# Nanobody substitutions against a viral A-type inclusion protein

The target is the viral A-type inclusion protein from a Saprospiraceae bacterium.

Target sequence: MRITLFLLISFFCSCNEKQKAAEPAQNPLYEEVMAIHDQVMPEMTTIHNLKKDLKALEKPETKDIILAQVKGLNDADEAMMTWMAAFKVPEDKTQEEAYLLLEKEKIKQVSDLMYASMESAKKMIDSLQIQNK

Starting nanobody, numbered sequentially: QVQLQESGGGLVQAGDSLRLSCAASGRNFRFYTMGWFRQAPGKEREFVAASSWSTNYADSVKGRFTISRNNAKNTVYLQMNSLKPEDTAVYYCVASLIAAVPDVSAEDEYDYWGQGTQVTVSS

Here is the predicted structure of the unmutated complex.
């Protein structure tokens, strides 16, 4: 069981424009980080389907190259899961901007890894389907 | 920790609409799959709808029910139109981290459950 602090204590009132800093949802950098995450998250379904398609094409002579592609897809999936599990905006507001800048670069790298793994898998699937003609 | 509180249940006539709401506590609501299960008297709990990176519906509610969410308010909604007597059930709001719910229709994938809200549809 994870211990989760679900209260972000800051100087804010919900729906009150008098609230100022400290709420992550009002921080433009937080929204930039989340935009990258949200844009790539639908591709988790693509990764699942590509693994399924690769496994369906497996034969003794293609086993090793298919396993390498599946590993690449798994590594990308695990990178996103790890990033989400570790993501926690610091309670110290003086550290928030530096944290979010770092996390923005990390989620960009996770996104790049996901797209690269999918592109590599799609090329392998196309190649294997041509050979099976 | 996530705590879930449903609201909006009640007694309605067949053909009516209801909107259920579920307020969630906790951080990173955006990373959570939110969903609804229901349990009719004497039956097993069954999947209704889920909102993750996409939306998913049980066949029995497609076209009649719409799940939506407001991440800024930590709230998920179930709009239920064209209600039928067979929709009578206790409706449960459910949640789990997106990475932990590869099959949104499997009830054992959800870590957090609300107390439930009764929906009764009379003929």

All structures and binding outcomes here are computational predictions, and none has been measured.

## A99S

Ala99, in the binder's CDR3, grazes the target's Met81. With A99S, predicted affinity falls below that of the starting design, which stays. The nanobody repositions, Ser99 brushes the target's Met41 and Met84, and binder Arg30 loses its salt bridge to target Glu31. The cost may come from this rearrangement rather than from the hydroxyl itself.

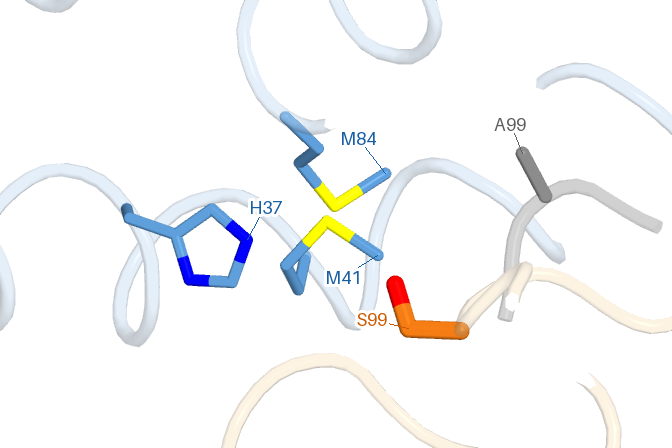
A99S near target His37, Met41 and Met84, with the old binder overlaid on the new pose (old side chain gray, new orange, target blue). Here and below, any dashes link polar atoms that lie close in one sampled model; the text follows the consensus of the predictions, so the two can differ.

## R27W

Arg27 in CDR1 hydrogen-bonds to the backbone of target Phe87 and rests against Lys88, despite their like charges. Following R27W, the binder is expected to bind far less tightly. No reliable complex emerges. Tryptophan removes the charge repulsion, but its rigid ring probably cannot replace a flexible arginine along this target loop.

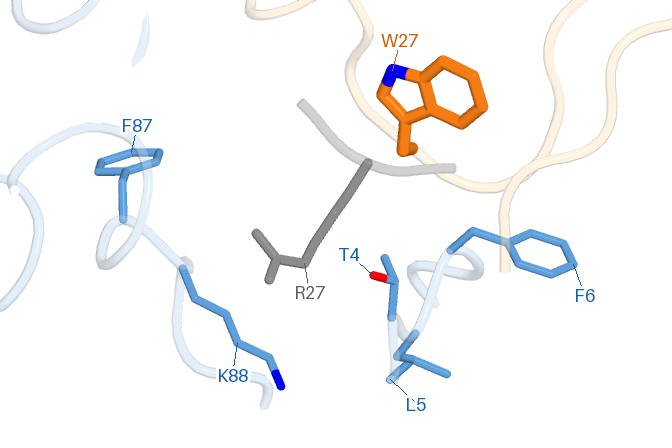
R27W overlaid on the earlier design's pose, with target Thr4, Leu5, Phe6, Phe87 and Lys88.

## A99F

This mutant puts an aromatic ring in place of Ala99, which only skims target Met81. In the presence of A99F, modelled binding is greatly diminished, and the nanobody finds no convincing placement. Although the nearby methionines are hydrophobic, there may be too little room for phenylalanine.

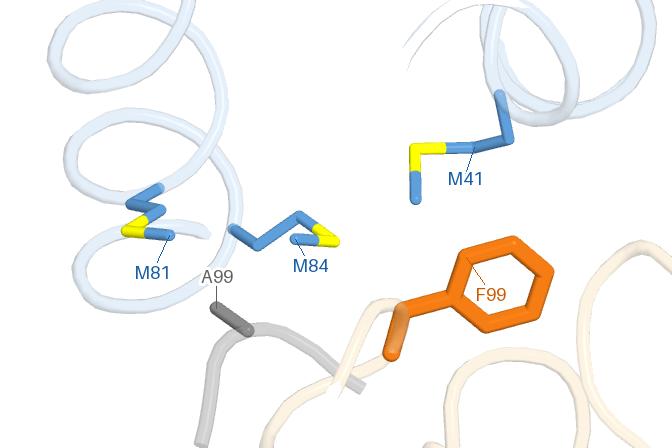
A99F overlaid on the earlier design's pose, with target Met41, Met81 and Met84.

## G26E

Gly26 in CDR1 makes no lasting contact with the target. Predicted affinity with G26E is lower than in the best design so far. Glu26 finds no partner either, the nanobody moves, and binder Arg30 loses its salt bridge to target Glu31. The effect is probably indirect, perhaps because the loop needs glycine's backbone freedom.

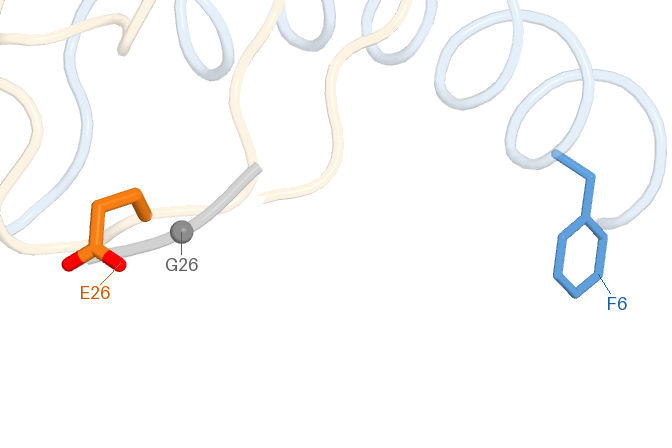
G26E with target Phe6.

## A106P

Ala106 in CDR3 also has no consistent target contact. Following A106P, the binder is predicted to bind more tightly, and this mutant becomes the best design so far. Pro106 stays off the target while the nanobody settles differently. Proline may stiffen CDR3 in a useful shape, though the contacts do not explain the gain. Binder Arg30 again loses its salt bridge to target Glu31, so that loss alone does not account for the earlier declines.

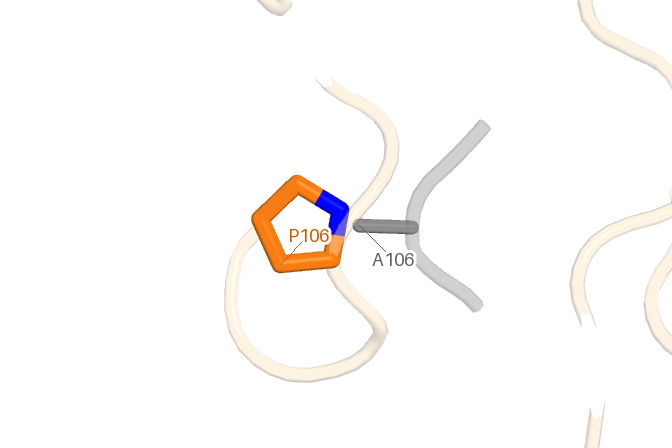
A106P, with no target residue close enough to draw.

## L97F

In the Pro106 design, Leu97 of CDR3 lies against target Ala85. In the presence of L97F, computed binding is enhanced, and Phe97 is carried forward with Pro106. The binding position adjusts, and the ring covers target Met84 as well as Ala85. A broader side chain plausibly buries more of this hydrophobic helix surface.

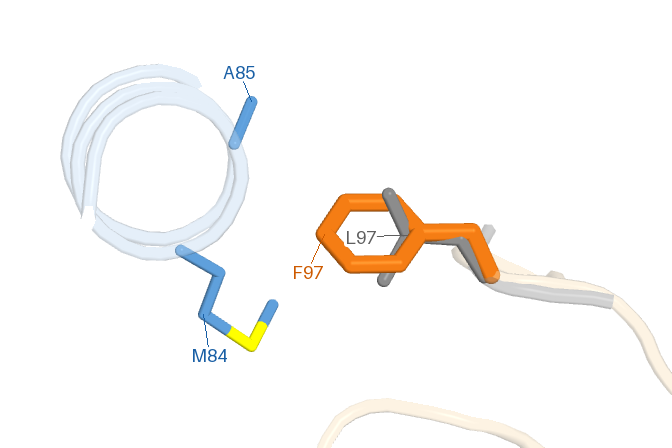
L97F with target Met84 and Ala85, the old binder overlaid on the new pose.

## R30K

Arg30 in CDR1 now leans on the target's Glu23 and Met34 and forms salt bridges with Glu23 and Asp38. Predicted affinity drops sharply with R30K, so arginine stays. In a displaced complex, Lys30 keeps Met34 and the Asp38 salt bridge but loses Glu23. Positive charge alone is evidently insufficient, and arginine's longer reach and flat, hydrogen-bonding guanidinium group may matter.

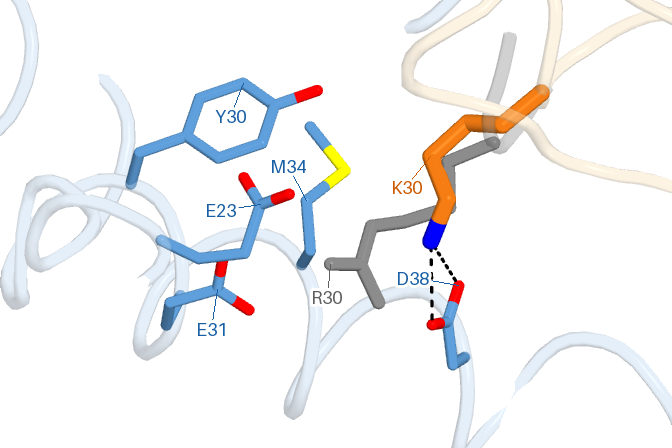
R30K with target Glu23, Tyr30, Glu31, Met34 and Asp38.

## A99S alongside Phe97 and Pro106

In this background, the binder's Ala99 has no persistent target contact. Following A99S, the binder is expected to bind more tightly, and the best design so far now carries Phe97, Ser99 and Pro106. The nanobody shifts and Ser99 lightly touches target Met81, which hardly explains the gain. The same substitution lowered predicted affinity in the starting design, so its effect seems to depend on the rest of CDR3.

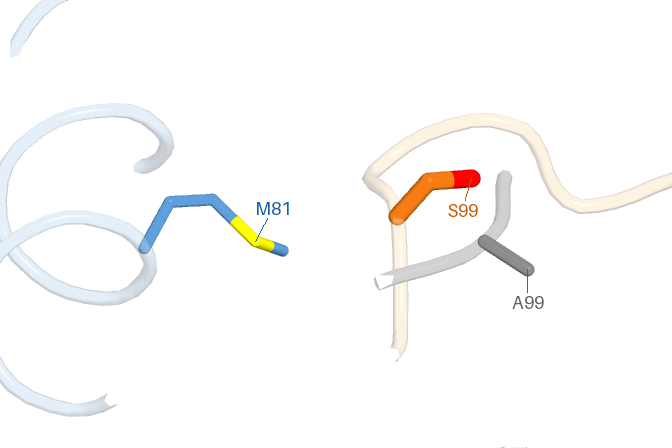
A99S with target Met81.

## F31Y

Phe31 in CDR1 nestles among the target's Met34, His37, Trp83, Met84 and Phe87. In the presence of F31Y, predicted binding is severely diminished, and phenylalanine is kept. The mutant yields no dependable complex. Tyrosine adds only a hydroxyl, which suggests a snug, largely nonpolar pocket with no room or hydrogen-bond partner for it.

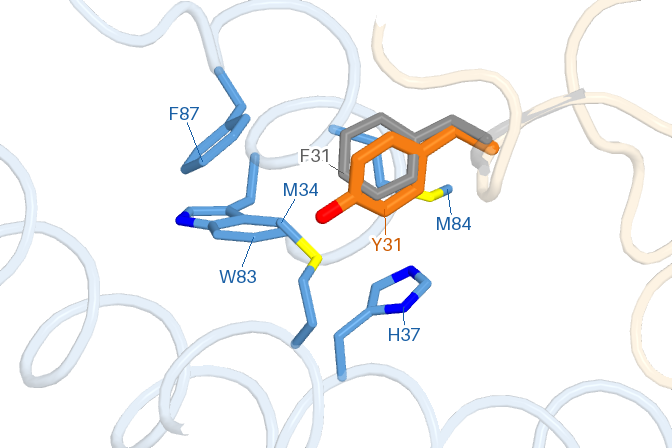
F31Y overlaid on the earlier design's pose, with target Met34, His37, Trp83, Met84 and Phe87.

## N28T

Asn28 in CDR1 hydrogen-bonds to the backbone of target Phe87. With N28T, modelled affinity is below that of the best design so far. The hydrogen bond disappears, and Thr28 only grazes target Tyr30. As the nanobody moves, its Arg30 gains a salt bridge with target Glu31, and its Trp53 trades packing against Pro42 for Thr45. The shorter, branched threonine probably cannot reach the backbone as asparagine does.

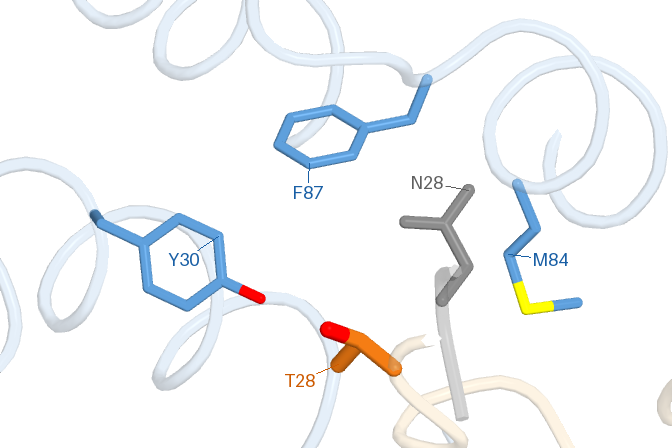
N28T with target Tyr30, Met84 and Phe87.

## W53F

Trp53 in CDR2 covers the target's Met41, Pro42 and Met44 and hydrogen-bonds to Thr45. Following W53F, the binder is predicted to bind less tightly. Phe53 lies against all these residues but makes no hydrogen bond. The loss of the indole NH, together with a smaller ring surface, is the likely cost.

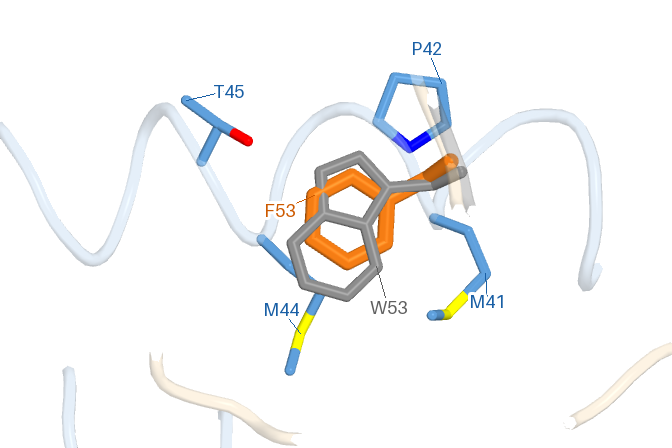
W53F with target Met41, Pro42, Met44 and Thr45.

## W53L

Here an aliphatic side chain replaces Trp53 on the target helix running through Met41, Pro42, Met44 and Thr45. In the presence of W53L, computed binding is diminished, so tryptophan remains. Leu53 reaches only Met41, and a new contact between binder Phe97 and target Met81 does not compensate. Both replacements suggest that this patch favors a broad ring that can also donate a hydrogen bond.

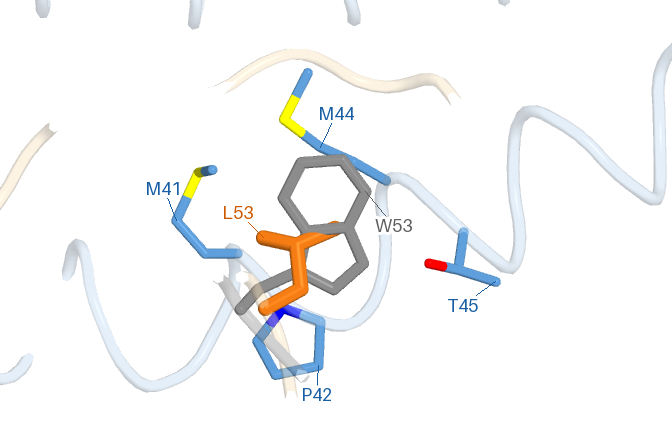
W53L with target Met41, Pro42, Met44 and Thr45.

## F31G

This substitution removes the binder side chain that sits among target Met34, His37, Trp83, Met84 and Phe87. Predicted affinity with F31G is far below that of the best design so far, and no credible complex forms. Glycine would leave the pocket empty and may loosen CDR1. Together with the tyrosine mutant, this points to a close match for phenylalanine.

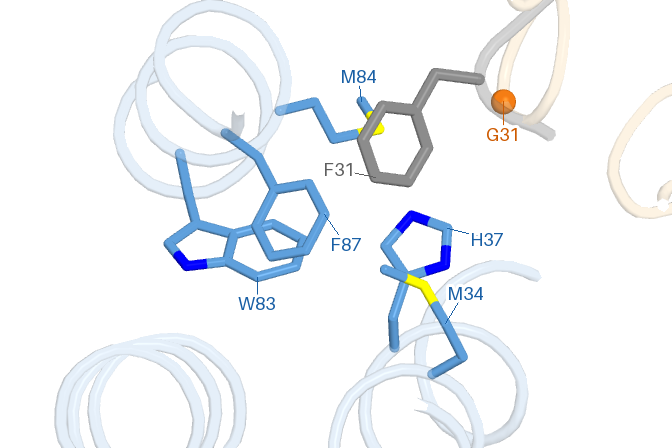
F31G overlaid on the earlier design's pose, with target Met34, His37, Trp83, Met84 and Phe87.

## N28L

Leucine is similar in size to the binder's Asn28 but lacks the amide that bonds to the backbone of target Phe87. Following N28L, the binder is expected to bind less tightly. Leu28 rests against Phe87 without a hydrogen bond. As with threonine, binder Arg30 picks up target Glu31, and binder Trp53 exchanges packing against Pro42 for Thr45. The backbone bond, missing in both mutants, seems worth more than nonpolar contact here.

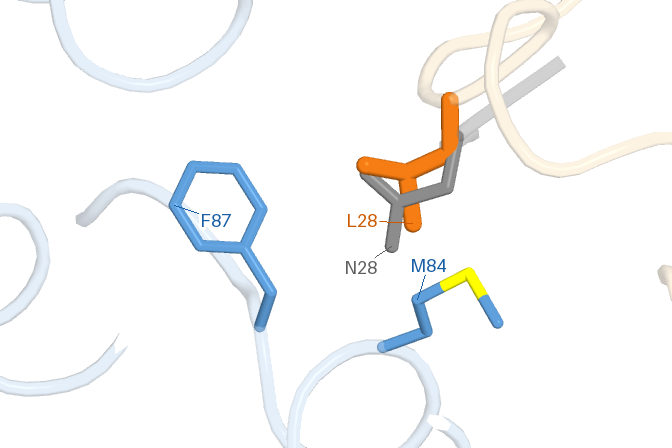
N28L with target Met84 and Phe87.

## F97R

In the best design so far, Phe97 of CDR3 sits against target Met84. In the presence of F97R, predicted binding is essentially unaffected, and Phe97 is retained. Arg97 hydrogen-bonds to the Met84 backbone. Binder Arg30 gains the Glu31 salt bridge, while binder Trp53 gains packing against target Thr45 and loses Met41 and Pro42. These changes may cancel out, and position 97 appears able to engage Met84 through either kind of chemistry.

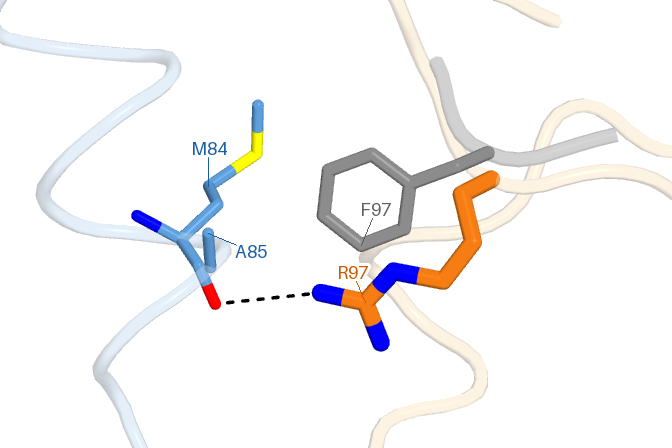
F97R with target Met84 and Ala85.

## R30M

The binder's Arg30 at this stage lies along target Met34 and forms a salt bridge with Asp38. With R30M, predicted affinity is greatly reduced, and the complex can no longer be modelled reliably. Methionine keeps a long, flexible chain but offers Asp38 no charge. Given the lysine result, the site probably needs both the charge and the shape of arginine.

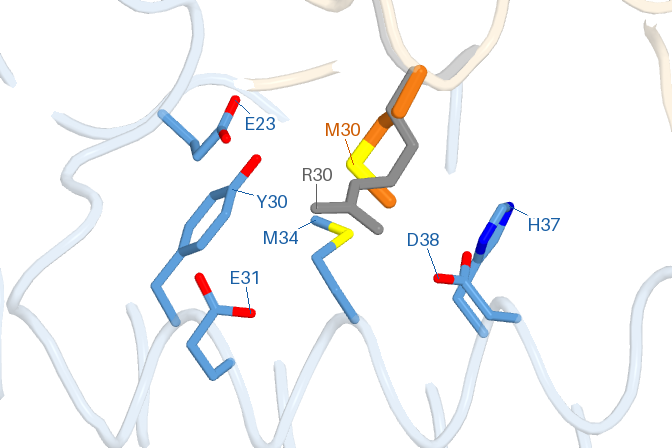
R30M overlaid on the earlier design's pose, with target Glu23, Tyr30, Glu31, Met34, His37 and Asp38.

## S99N

Ser99 in CDR3 makes only glancing contact with target Met81. Following S99N, the binder is expected to bind about as tightly as the best design so far, and serine stays. Asn99 touches Met81 just as lightly. In this background the position seems to accept modest polar side chains, although phenylalanine was poorly tolerated in the starting design.

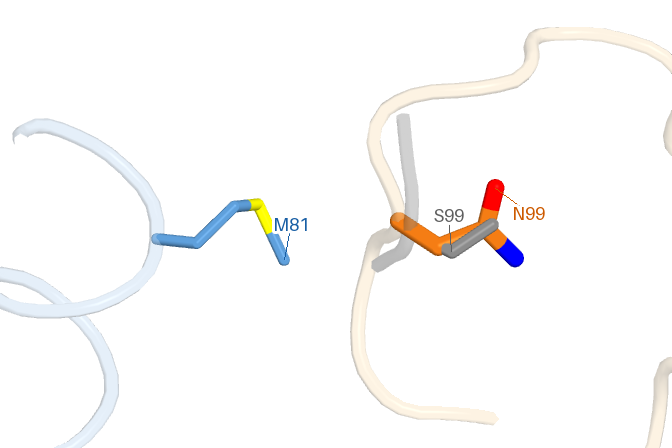
S99N with target Met81.

## I98L

Ile98 in CDR3 contacts both Met41 and Met84 of the target. In the presence of I98L, modelled binding is diminished, and isoleucine is kept. Leu98 holds Met84 but loses Met41, even as binder Arg30 gains the salt bridge to target Glu31. The two side chains are isomers, so isoleucine's branching probably lets it span the methionines.

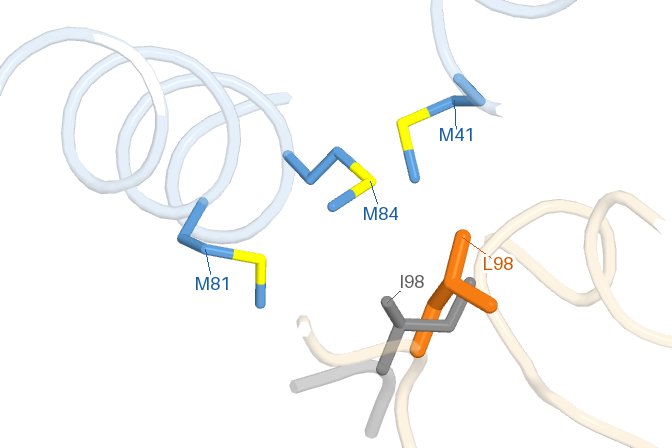
I98L with target Met41, Met81 and Met84.

## The best design overall

The best design combines L97F, A99S and A106P, all in CDR3. It is predicted to bind far better than the starting nanobody, with a confidently modelled interface.

Final sequence: QVQLQESGGGLVQAGDSLRLSCAASGRNFRFYTMGWFRQAPGKEREFVAASSWSTNYADSVKGRFTISRNNAKNTVYLQMNSLKPEDTAVYYCVASFISAVPDVSPEDEYDYWGQGTQVTVSS

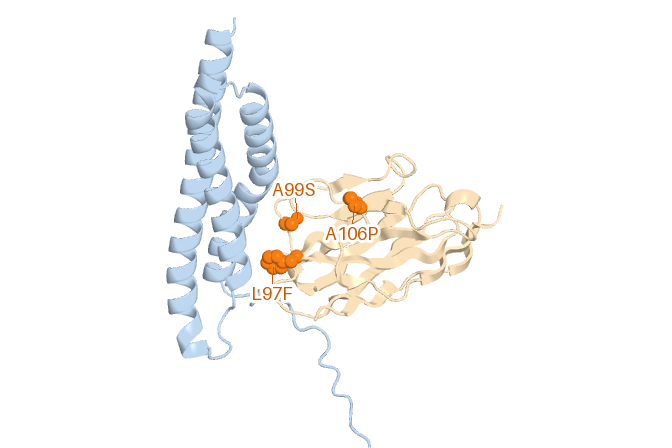
The whole final complex, with the target pale blue, the binder pale orange and the side chains that differ from the start as orange spheres.

## What this target wants from a binder

The predictions favor keeping the CDR1 anchors. Binder Phe31 fills the pocket formed by target Met34, His37, Trp83, Met84 and Phe87, and binder Arg30 lies along Met34 while pairing with Asp38. Even the conservative tyrosine and lysine replacements carry large predicted penalties. At the target's Phe87–Lys88 loop, the models prefer Asn28 for its backbone hydrogen bond and Arg27 over tryptophan, despite the neighboring lysine. Glycine is preferred to glutamate at binder position 26.

The target's methionine-rich helical surface favors well-fitted hydrophobic side chains. Binder Trp53 covers Met41, Pro42 and Met44 and hydrogen-bonds to Thr45, while binder Ile98 spans Met41 and Met84. The binder's Pro102 also rests against target His48, but is untested.

CDR3 offers the most room for change. The predictions favor phenylalanine or arginine at 97, proline at 106, and, with Phe97 and Pro106 in place, serine or asparagine at 99. They argue against a bulky ring at 99, smaller side chains at 53, and giving up the Asn28 hydrogen bond. The salt bridge from binder Arg30 to target Glu31 is a poor guide, since it appears in several mutants with weaker predicted binding and is absent from the best design.